# Side-chain edits to a nanobody against the BAZ2A bromodomain

The nanobody covered a patch of loops and adjoining helices on the bromodomain of Xenopus laevis BAZ2A (bromodomain adjacent to zinc finger domain protein 2A). This surface mixed aromatic and aliphatic side chains with acidic residues and accessible backbone groups. All structures and outcomes described here came from computation, and none was measured in an experiment.

Target sequence: RSQSPDLTFCEIILMELESHEDAWPFLEPVNPRLVPGYRKIIKNPMDFSTMRHKLLNGNYSRCEEFAEDAELIFSNCQLFNEDESDVGKAGLILKKFYDARWEEF

Starting nanobody: EVQLVESGGGLVQPGRSLTLSCAASGFTLSLFSSTWYRQAPGKQRELVAFISSSSIDYADSVKGRFTISRDNAKNSIYLQMNSLRPEDTALYYCAALQIPREYGGGPKRYWGQGTQVTVSS

Structure prediction before any mutation:
């Protein structure tokens, strides 16, 4: 029916992440046709669009499940991209933003 | 102006070794993750090896035989290929990648033209 206060906070954070200026690499799933073998390198892809669908469909029963998906986005980026690349910088900035917001929770 | 140029391919006997090189020009390779791919005639391109500052990964079929490395000072990527088998015969490509990058036209990717490796007795 109504989601718990914890999941309400997750929705607020997700909205803030989606609208962040450094969110642009993470808004949609990586298209595997653009990187042959991407799934060999990145075992558990994740992105904000997928997280939005999961939240709307009630697929998160606990906020820890949401946090696991958020951390996947950042760890996948760090695994694949160099920290000094445009994408890597965006991921590091966004993770710092996410960590600070999560800590306020 | 942006180039990746592979070299070091050739005809070798099974069990022998080759070192492939890939020289980047026109861009700074250390800003990208790097891969080797291969494509045999009539087959799909497959990932052989991946390297970033955080991770190294290999196709199962080459683990223990192939080693990817890079030298940022030389703006170059390498593939050491040991214990070569006839099934390693393919055109080998290097690539430099930043992913995901959907904003502004998709993933940033640079590809080489390939170097042929033929393993036959």
């Amino acid at each position: 029916r109504s989601q718990s206060p914890d999941l309400t906070f997750c929705e607020i954070i997700l909205m803030e992440l989606e609208s962040h200026e450094d969110a642009w690499p993470f808004l949609e799933p990586v298209n595997p046709r653009l990187v042959p073998g991407y799934r060999k390198i990145i075992k558990n892809p994740m992105d904000f669009s997928t997280m939005r669908h999961k939240l709307l469909n009630g697929n998160y029963s606990r906020c820890e499940e949401f946090a696991e998906d958020a951390e996947l986005i950042f760890s996948n980026c760090q695994l694949f991209n160099e920290d000094e690349s445009d994408v890597g910088k965006a991921g590091l900035i966004l993770k710092k933003f996410y960590d600070a917001r999560w800590e306020e929770f | 102006e942006v180039q990746l140029v592979e070299s070091g391919g050739g005809l070798v006997q099974p069990g022998r070794s080759l070192t492939l090189s890939c020289a980047a020009s026109g861009f700074t390779l250390s800003l990208f993750s790097s891969t080797w791919y291969r494509q045999a005639p009539g087959k799909q391109r497959e990932l052989v090896a991946f390297i970033s500052s955080s991770s190294i990964d290999y196709a199962d079929s080459v683990k223990g035989r192939f080693t990817i490395s890079r030298d940022n000072a030389k703006n170059s990527i390498y593939l050491q290929m040991n214990s070569l088998r006839p099934e390693d015969t393919a055109l080998y490509y290097c690539a430099a990648l930043q992913i995901p990058r959907e904003y502004g036209g998709g993933p940033k990717r640079y590809w080489g033209q390939g170097t042929q490796v033929t393993v036959s007795s």

Residues are numbered sequentially along each chain, not by an antibody scheme. In the starting model, the binder's CDR3 placed Ile99 among target Val30, Val35, Tyr38 and Phe80, with Pro100 beside it. Target Phe80 also met binder Ser33, Phe50 and Leu97. Serines in CDR2 made hydrogen bonds to target Gln78, Leu79 and Glu82, while the framework rested on target Pro36, Gly37 and Ile41. Each mutant was compared with its parent, the best design at that point.

## Leu97Arg

Leu97Arg sharply reduced predicted binding. In the parent, this CDR3 leucine lay against target Phe80, whereas the arginine mutant could not be placed reliably on the target. A charged group was probably a poor match for such nonpolar surroundings. Leucine stayed.

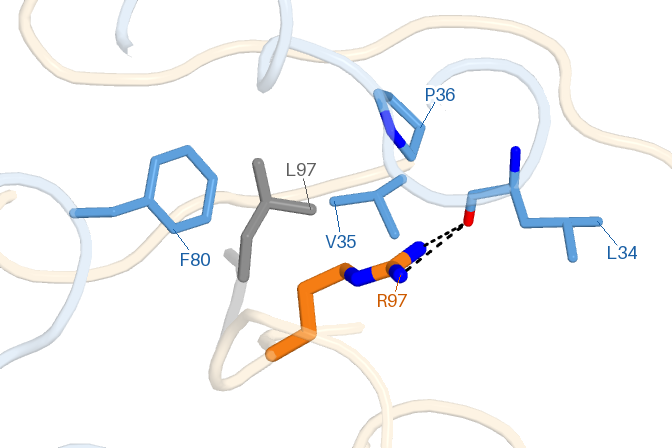
Leu97Arg, with the old side chain in gray, the new one in orange, and target Leu34, Val35, Pro36 and Phe80 in blue. These views use one predicted model apiece and draw its polar contacts as dashes; the text counts only contacts that most of the models share.

## Leu97Trp

Predicted affinity increased with Leu97Trp. Tryptophan kept the contact with target Phe80 and also reached target Val35 and Pro36, suggesting that its broad ring covered nonpolar surface that leucine left open. The gain came despite losses elsewhere: binder Arg101 gave up its contact with target Trp24 and its salt bridge to target Asp86, and binder Arg109 no longer packed against target Leu34. This mutant became the parent.

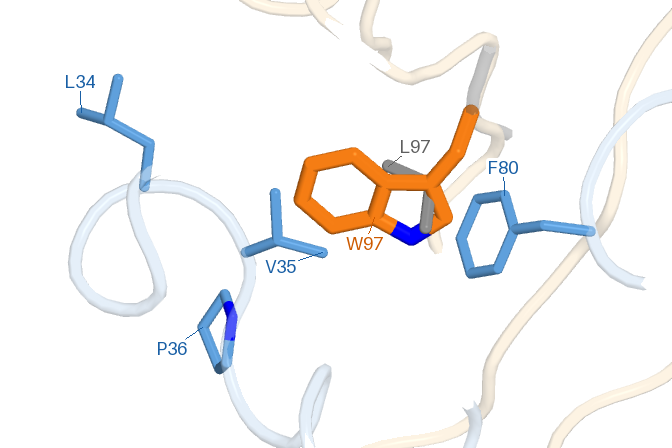
Leu97Trp beside target Leu34, Val35, Pro36 and Phe80.

## Ser33Asp

Ser33Asp caused a large decrease in predicted affinity and was discarded. The CDR1 serine had touched target Phe80 and hydrogen-bonded to its backbone; with aspartate, the modelled complex was uncertain. A serine hydroxyl can donate a hydrogen bond to a backbone carbonyl, which a carboxylate cannot, and that may account for the loss.

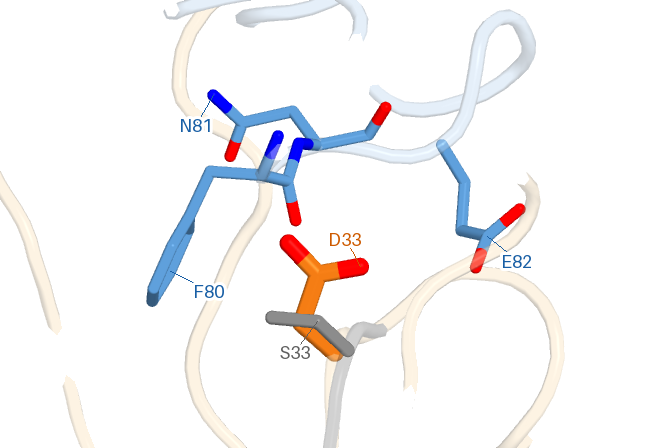
Ser33Asp laid onto the parent's pose, with target Phe80, Asn81 and Glu82.

## Phe32Arg

With Phe32Arg, predicted binding fell far below that of the parent. This CDR1 phenylalanine had only grazed target Glu82, and the mutant had no dependable placement despite the acidic target residues nearby. The contacts do not explain so large an effect. Phenylalanine, which was kept, may have supported the shape of its own loop.

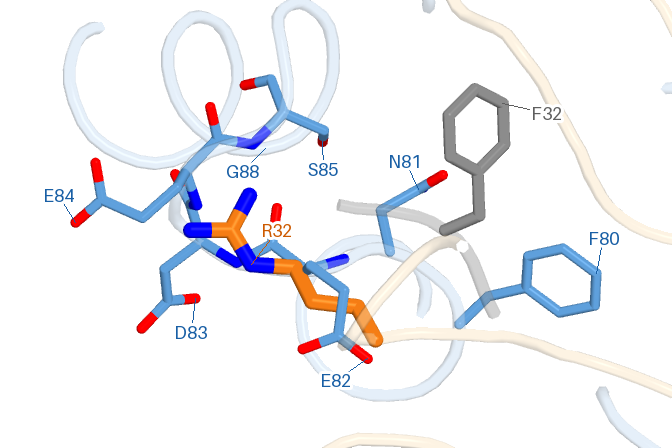
Phe32Arg overlaid on the parent's pose, near target Phe80 through Ser85 and Gly88.

## Phe50Trp

Predicted affinity dropped steeply with Phe50Trp in CDR2. Tryptophan met the same target residues as phenylalanine, Ile41 and Phe80, and binder Arg101 even regained its contact with target Trp24. These contacts give no clear reason for the drop, although the larger ring may have fitted the space less well. The edit was not kept.

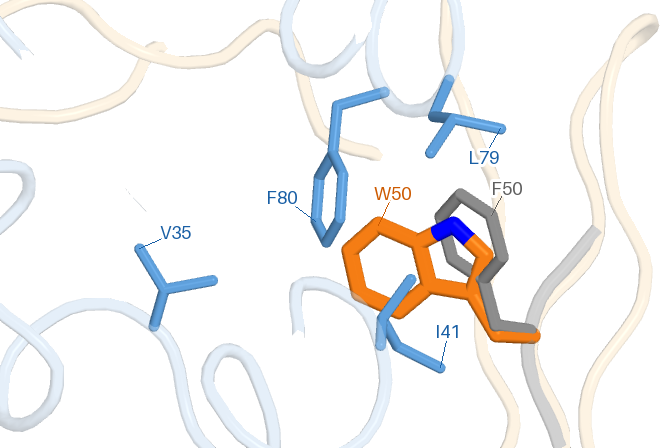
Phe50Trp with target Val35, Ile41, Leu79 and Phe80.

## Trp97Val

Trp97Val greatly reduced predicted binding. The parent's tryptophan spanned target Val35, Pro36 and Phe80, while valine yielded no trustworthy model of the complex. Valine is nonpolar but short, so the position appeared to need reach as well as hydrophobicity. Tryptophan remained.

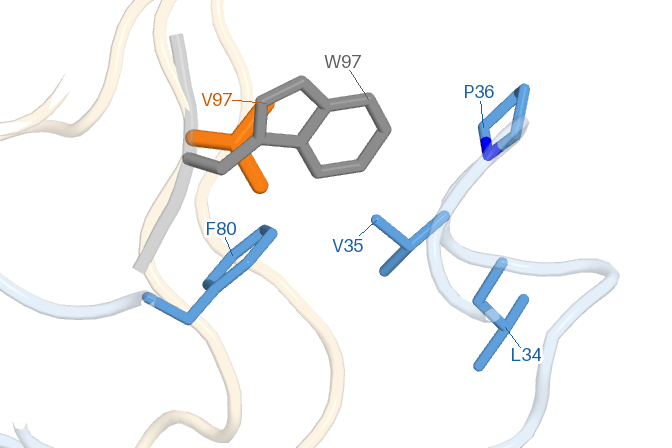
Trp97Val next to target Leu34, Val35, Pro36 and Phe80.

## Pro100Ser

A large loss of predicted affinity followed Pro100Ser, and proline was retained. It had rested on target Pro25 and Val30, but the mutant's position on the target was unresolved. A small polar serine offers little to those nonpolar partners and may also have loosened CDR3.

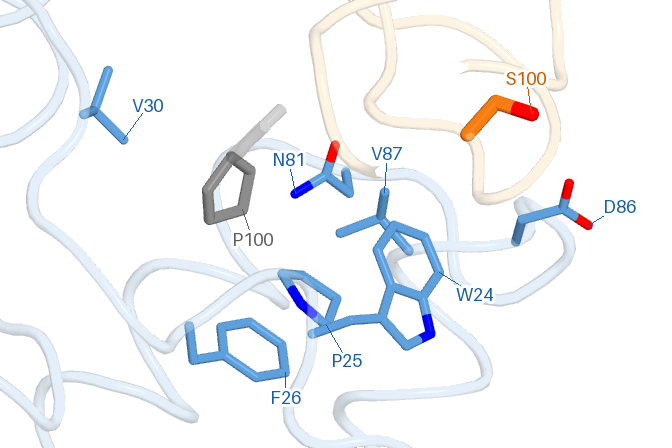
Pro100Ser placed on the parent's pose, with target residues including Trp24, Pro25, Phe26 and Val30.

## Ser33Ala

Predicted binding was much reduced by Ser33Ala, which was dropped. Alanine removed the hydroxyl from the residue that had hydrogen-bonded to the backbone of target Phe80, and no reliable complex emerged. Since alanine adds neither bulk nor charge, the hydroxyl itself seemed to matter.

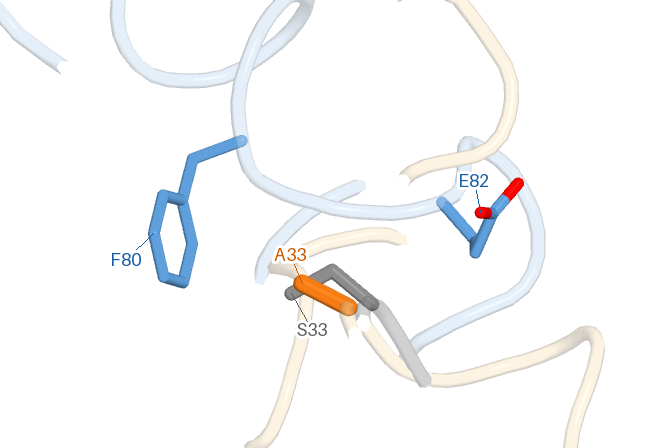
Ser33Ala superimposed on the parent's pose, beside target Phe80 and Glu82.

## Leu31Asp

Leu31Asp lowered predicted affinity by a wide margin. The CDR1 leucine had lain against target Glu84, and the mutant could not be positioned with confidence. Aspartate would remove that packing surface and bring a negative charge close to target Glu84 and Glu82, making repulsion a plausible cause. The parent stood.

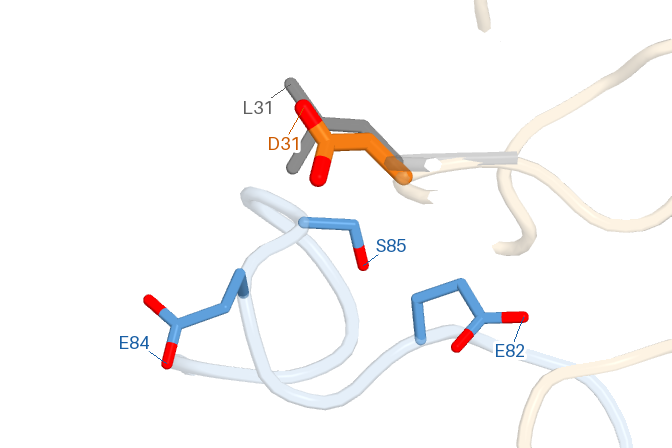
Leu31Asp laid onto the parent's pose, with target Glu82, Glu84 and Ser85.

## Phe50Leu

Phe50Leu brought a steep decrease in predicted affinity and was rejected. Where phenylalanine had bridged target Ile41 and Phe80, leucine left the binding arrangement uncertain. Together with the tryptophan mutant, this suggested a site suited to the size and flat shape of a phenyl ring.

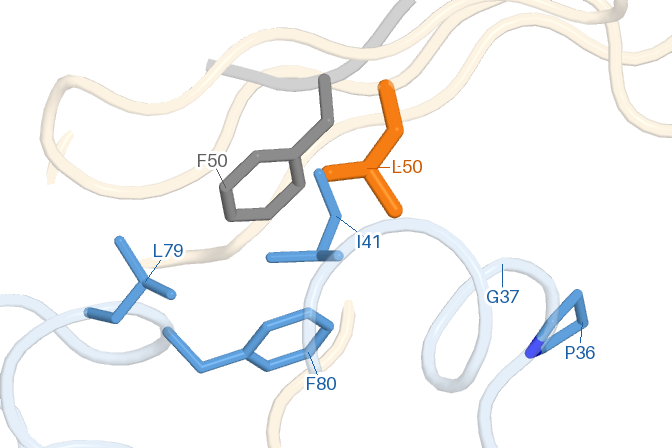
Phe50Leu among target Pro36, Gly37, Ile41, Leu79 and Phe80.

## Pro100Met

Predicted binding was essentially unchanged by Pro100Met. Methionine exchanged proline's contacts with target Pro25 and Val30 for contacts with target Trp24 and Val87. One nonpolar patch apparently compensated for the other, so proline's rigidity was not indispensable. With no clear gain, the parent kept proline.

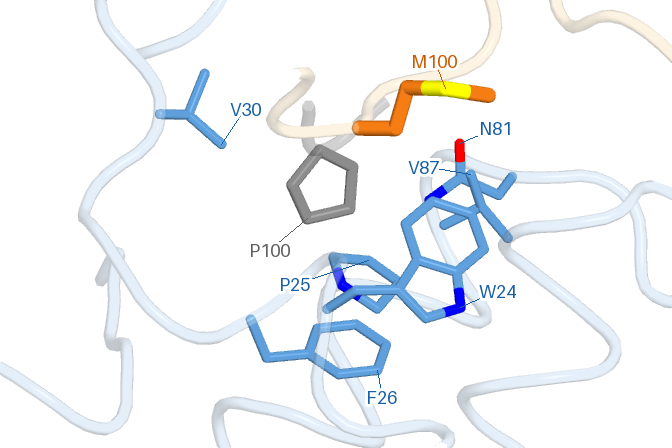
Pro100Met with target Trp24, Pro25, Phe26, Val30, Asn81 and Val87.

## Pro107Leu

Pro107Leu decreased predicted affinity. This CDR3 proline had touched target Leu34 and Val35, whereas leucine touched only Leu34. Binder Trp97 gained a contact with target Leu34, but evidently this did not make up the difference. The lost packing or a more flexible loop could have been responsible, and the edit was set aside.

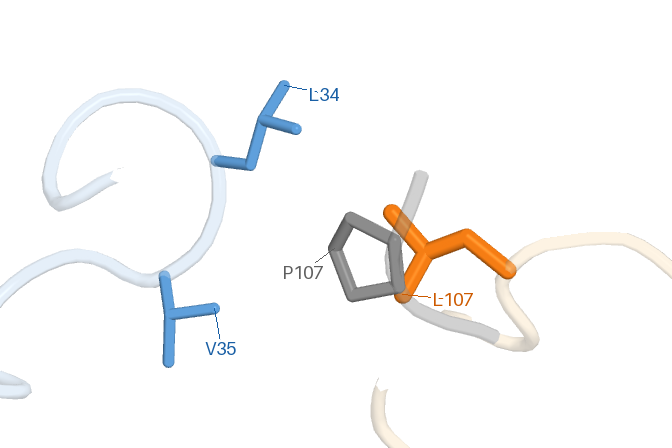
Pro107Leu beside target Leu34 and Val35.

## Ser33Arg

With Ser33Arg, predicted binding was severely reduced. The parent's serine sat close against target Phe80 and its backbone, and the mutant gave no convincing pose. Arginine can donate hydrogen bonds, but its donor groups probably lay too far along the side chain to replace the hydroxyl. Serine stayed.

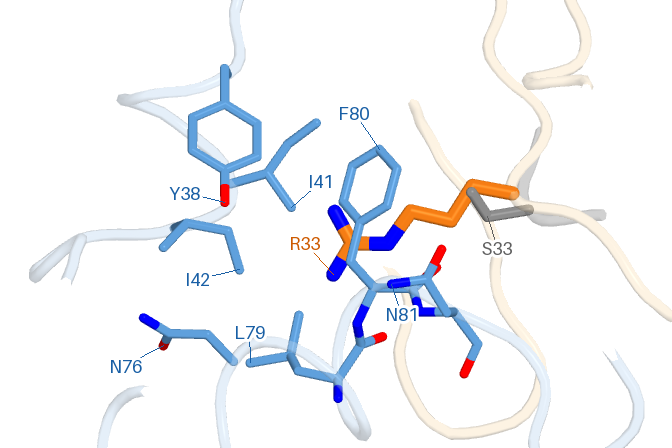
Ser33Arg overlaid on the parent's pose, with target residues including Tyr38, Ile41, Leu79 and Phe80.

## Ile99Val

Ile99Val improved predicted binding. In the parent, isoleucine contacted target Val35, Tyr38 and Phe80, and its backbone hydrogen-bonded to target Asn81. Valine preserved all of these and recovered the contact with target Val30 seen in the starting design. Being one carbon smaller with the same beta branching, it may have let the loop settle more closely into this hydrophobic site. The mutant, carrying both Trp97 and Val99, became the parent.

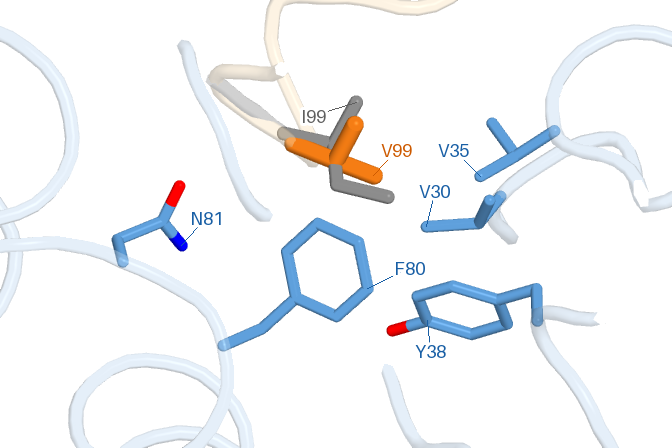
Ile99Val among target Val30, Val35, Tyr38, Phe80 and Asn81.

## Ser33Tyr

Predicted affinity decreased greatly with Ser33Tyr, which was not adopted. Serine still hydrogen-bonded to the backbone of target Phe80 in the new parent, while the tyrosine mutant lacked a reliable placement. Tyrosine carries its hydroxyl at the far end of a bulky ring, probably out of position for the same bond.

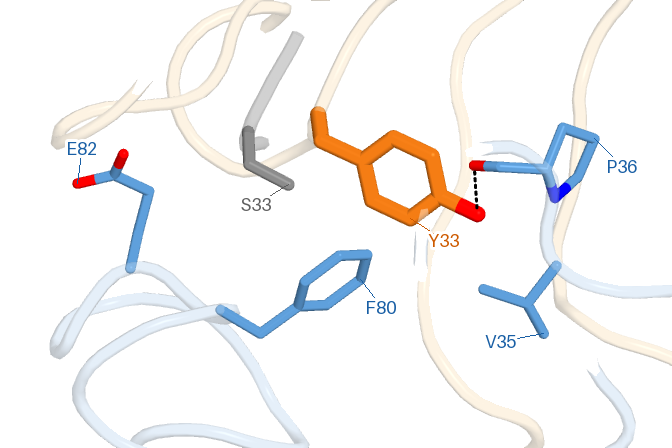
Ser33Tyr with target Val35, Pro36, Phe80 and Glu82.

## Trp97Leu

Trp97Leu restored the starting residue and strongly reduced predicted binding. Leucine held on to target Phe80 but lost target Val35 and Pro36. Elsewhere, binder Tyr103 picked up target Leu27, and binder Leu47 parted from target Lys40. The wider coverage of tryptophan thus appeared to remain important with Val99 present, and the parent was retained.

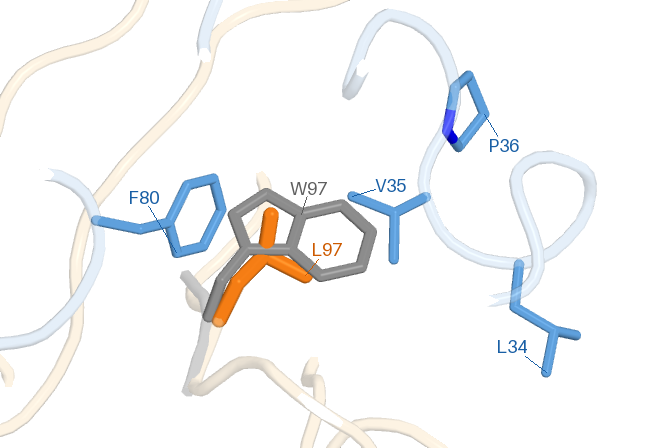
Trp97Leu beside target Leu34, Val35, Pro36 and Phe80.

## Pro100His

Pro100His produced a large fall in predicted affinity. In this parent, proline lay against target Pro25, Phe26 and Val30, whereas histidine only brushed target Trp24 and Pro25. Its more polar, rigid ring seemed unable to find substitute packing as methionine had. Proline was kept.

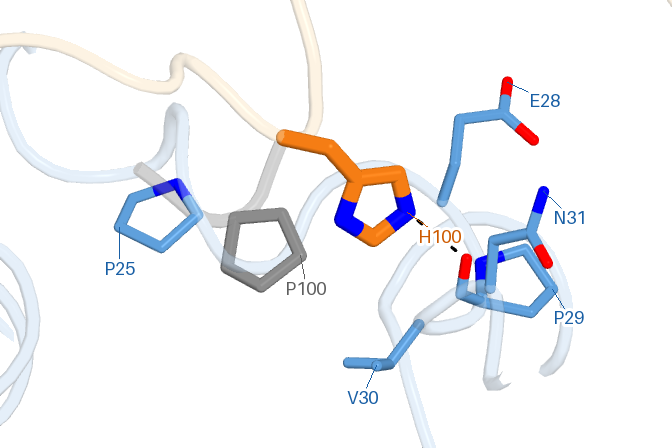
Pro100His with the parent binder laid onto the mutant's pose, near target Pro25, Glu28, Pro29, Val30 and Asn31.

## Leu97Trp + Ile99Val

The best design overall was Leu97Trp + Ile99Val, which had higher predicted affinity than the starting nanobody and a confidently modelled interface.

Its sequence: EVQLVESGGGLVQPGRSLTLSCAASGFTLSLFSSTWYRQAPGKQRELVAFISSSSIDYADSVKGRFTISRDNAKNSIYLQMNSLRPEDTALYYCAAWQVPREYGGGPKRYWGQGTQVTVSS

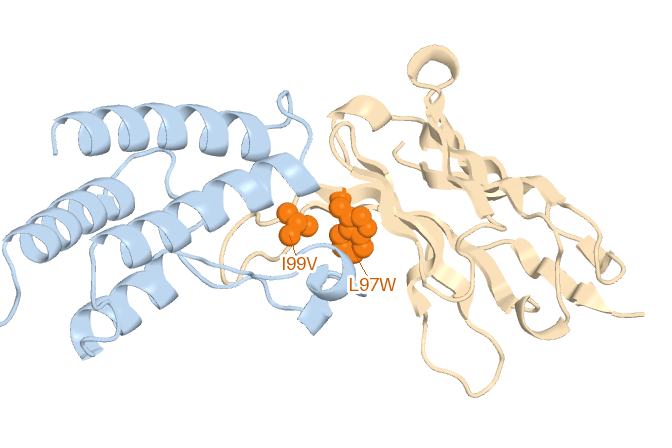
The whole complex, with the target in pale blue, the binder in pale orange, and the side chains from Leu97Trp + Ile99Val as orange spheres.

## What the target wanted from a binder

The predictions favored closely fitted nonpolar side chains around target Phe80, Val35 and Pro36. At binder position 97, tryptophan did best, and the smaller leucine and valine and the charged arginine all fell short. At position 99, valine was preferred to isoleucine, with the backbone bond to target Asn81 intact. Position 50 favored phenylalanine over both tryptophan and leucine, so the best size had to be judged site by site.

Binder position 100 appeared to need nonpolar packing, supplied about equally by proline or methionine and poorly by serine or histidine. Proline was also preferred to leucine at 107. In CDR1, the predictions favored Ser33, with its short hydrogen bond to the target backbone, over every replacement tried.

The best model also retained hydrogen bonds from binder Ser52, Ser53, Ser54, Tyr37 and Arg109, and had salt bridges from binder Arg70 to target Glu82 and from binder Asp60 to target Lys40. Those positions were not edited, so their weight remained unknown. Among the changes tested, the predictions argued most strongly against disturbing Ser33, resizing Phe50, shrinking Trp97, making position 100 polar, and introducing the charged side chains tried at binder positions 31, 32, 33 and 97.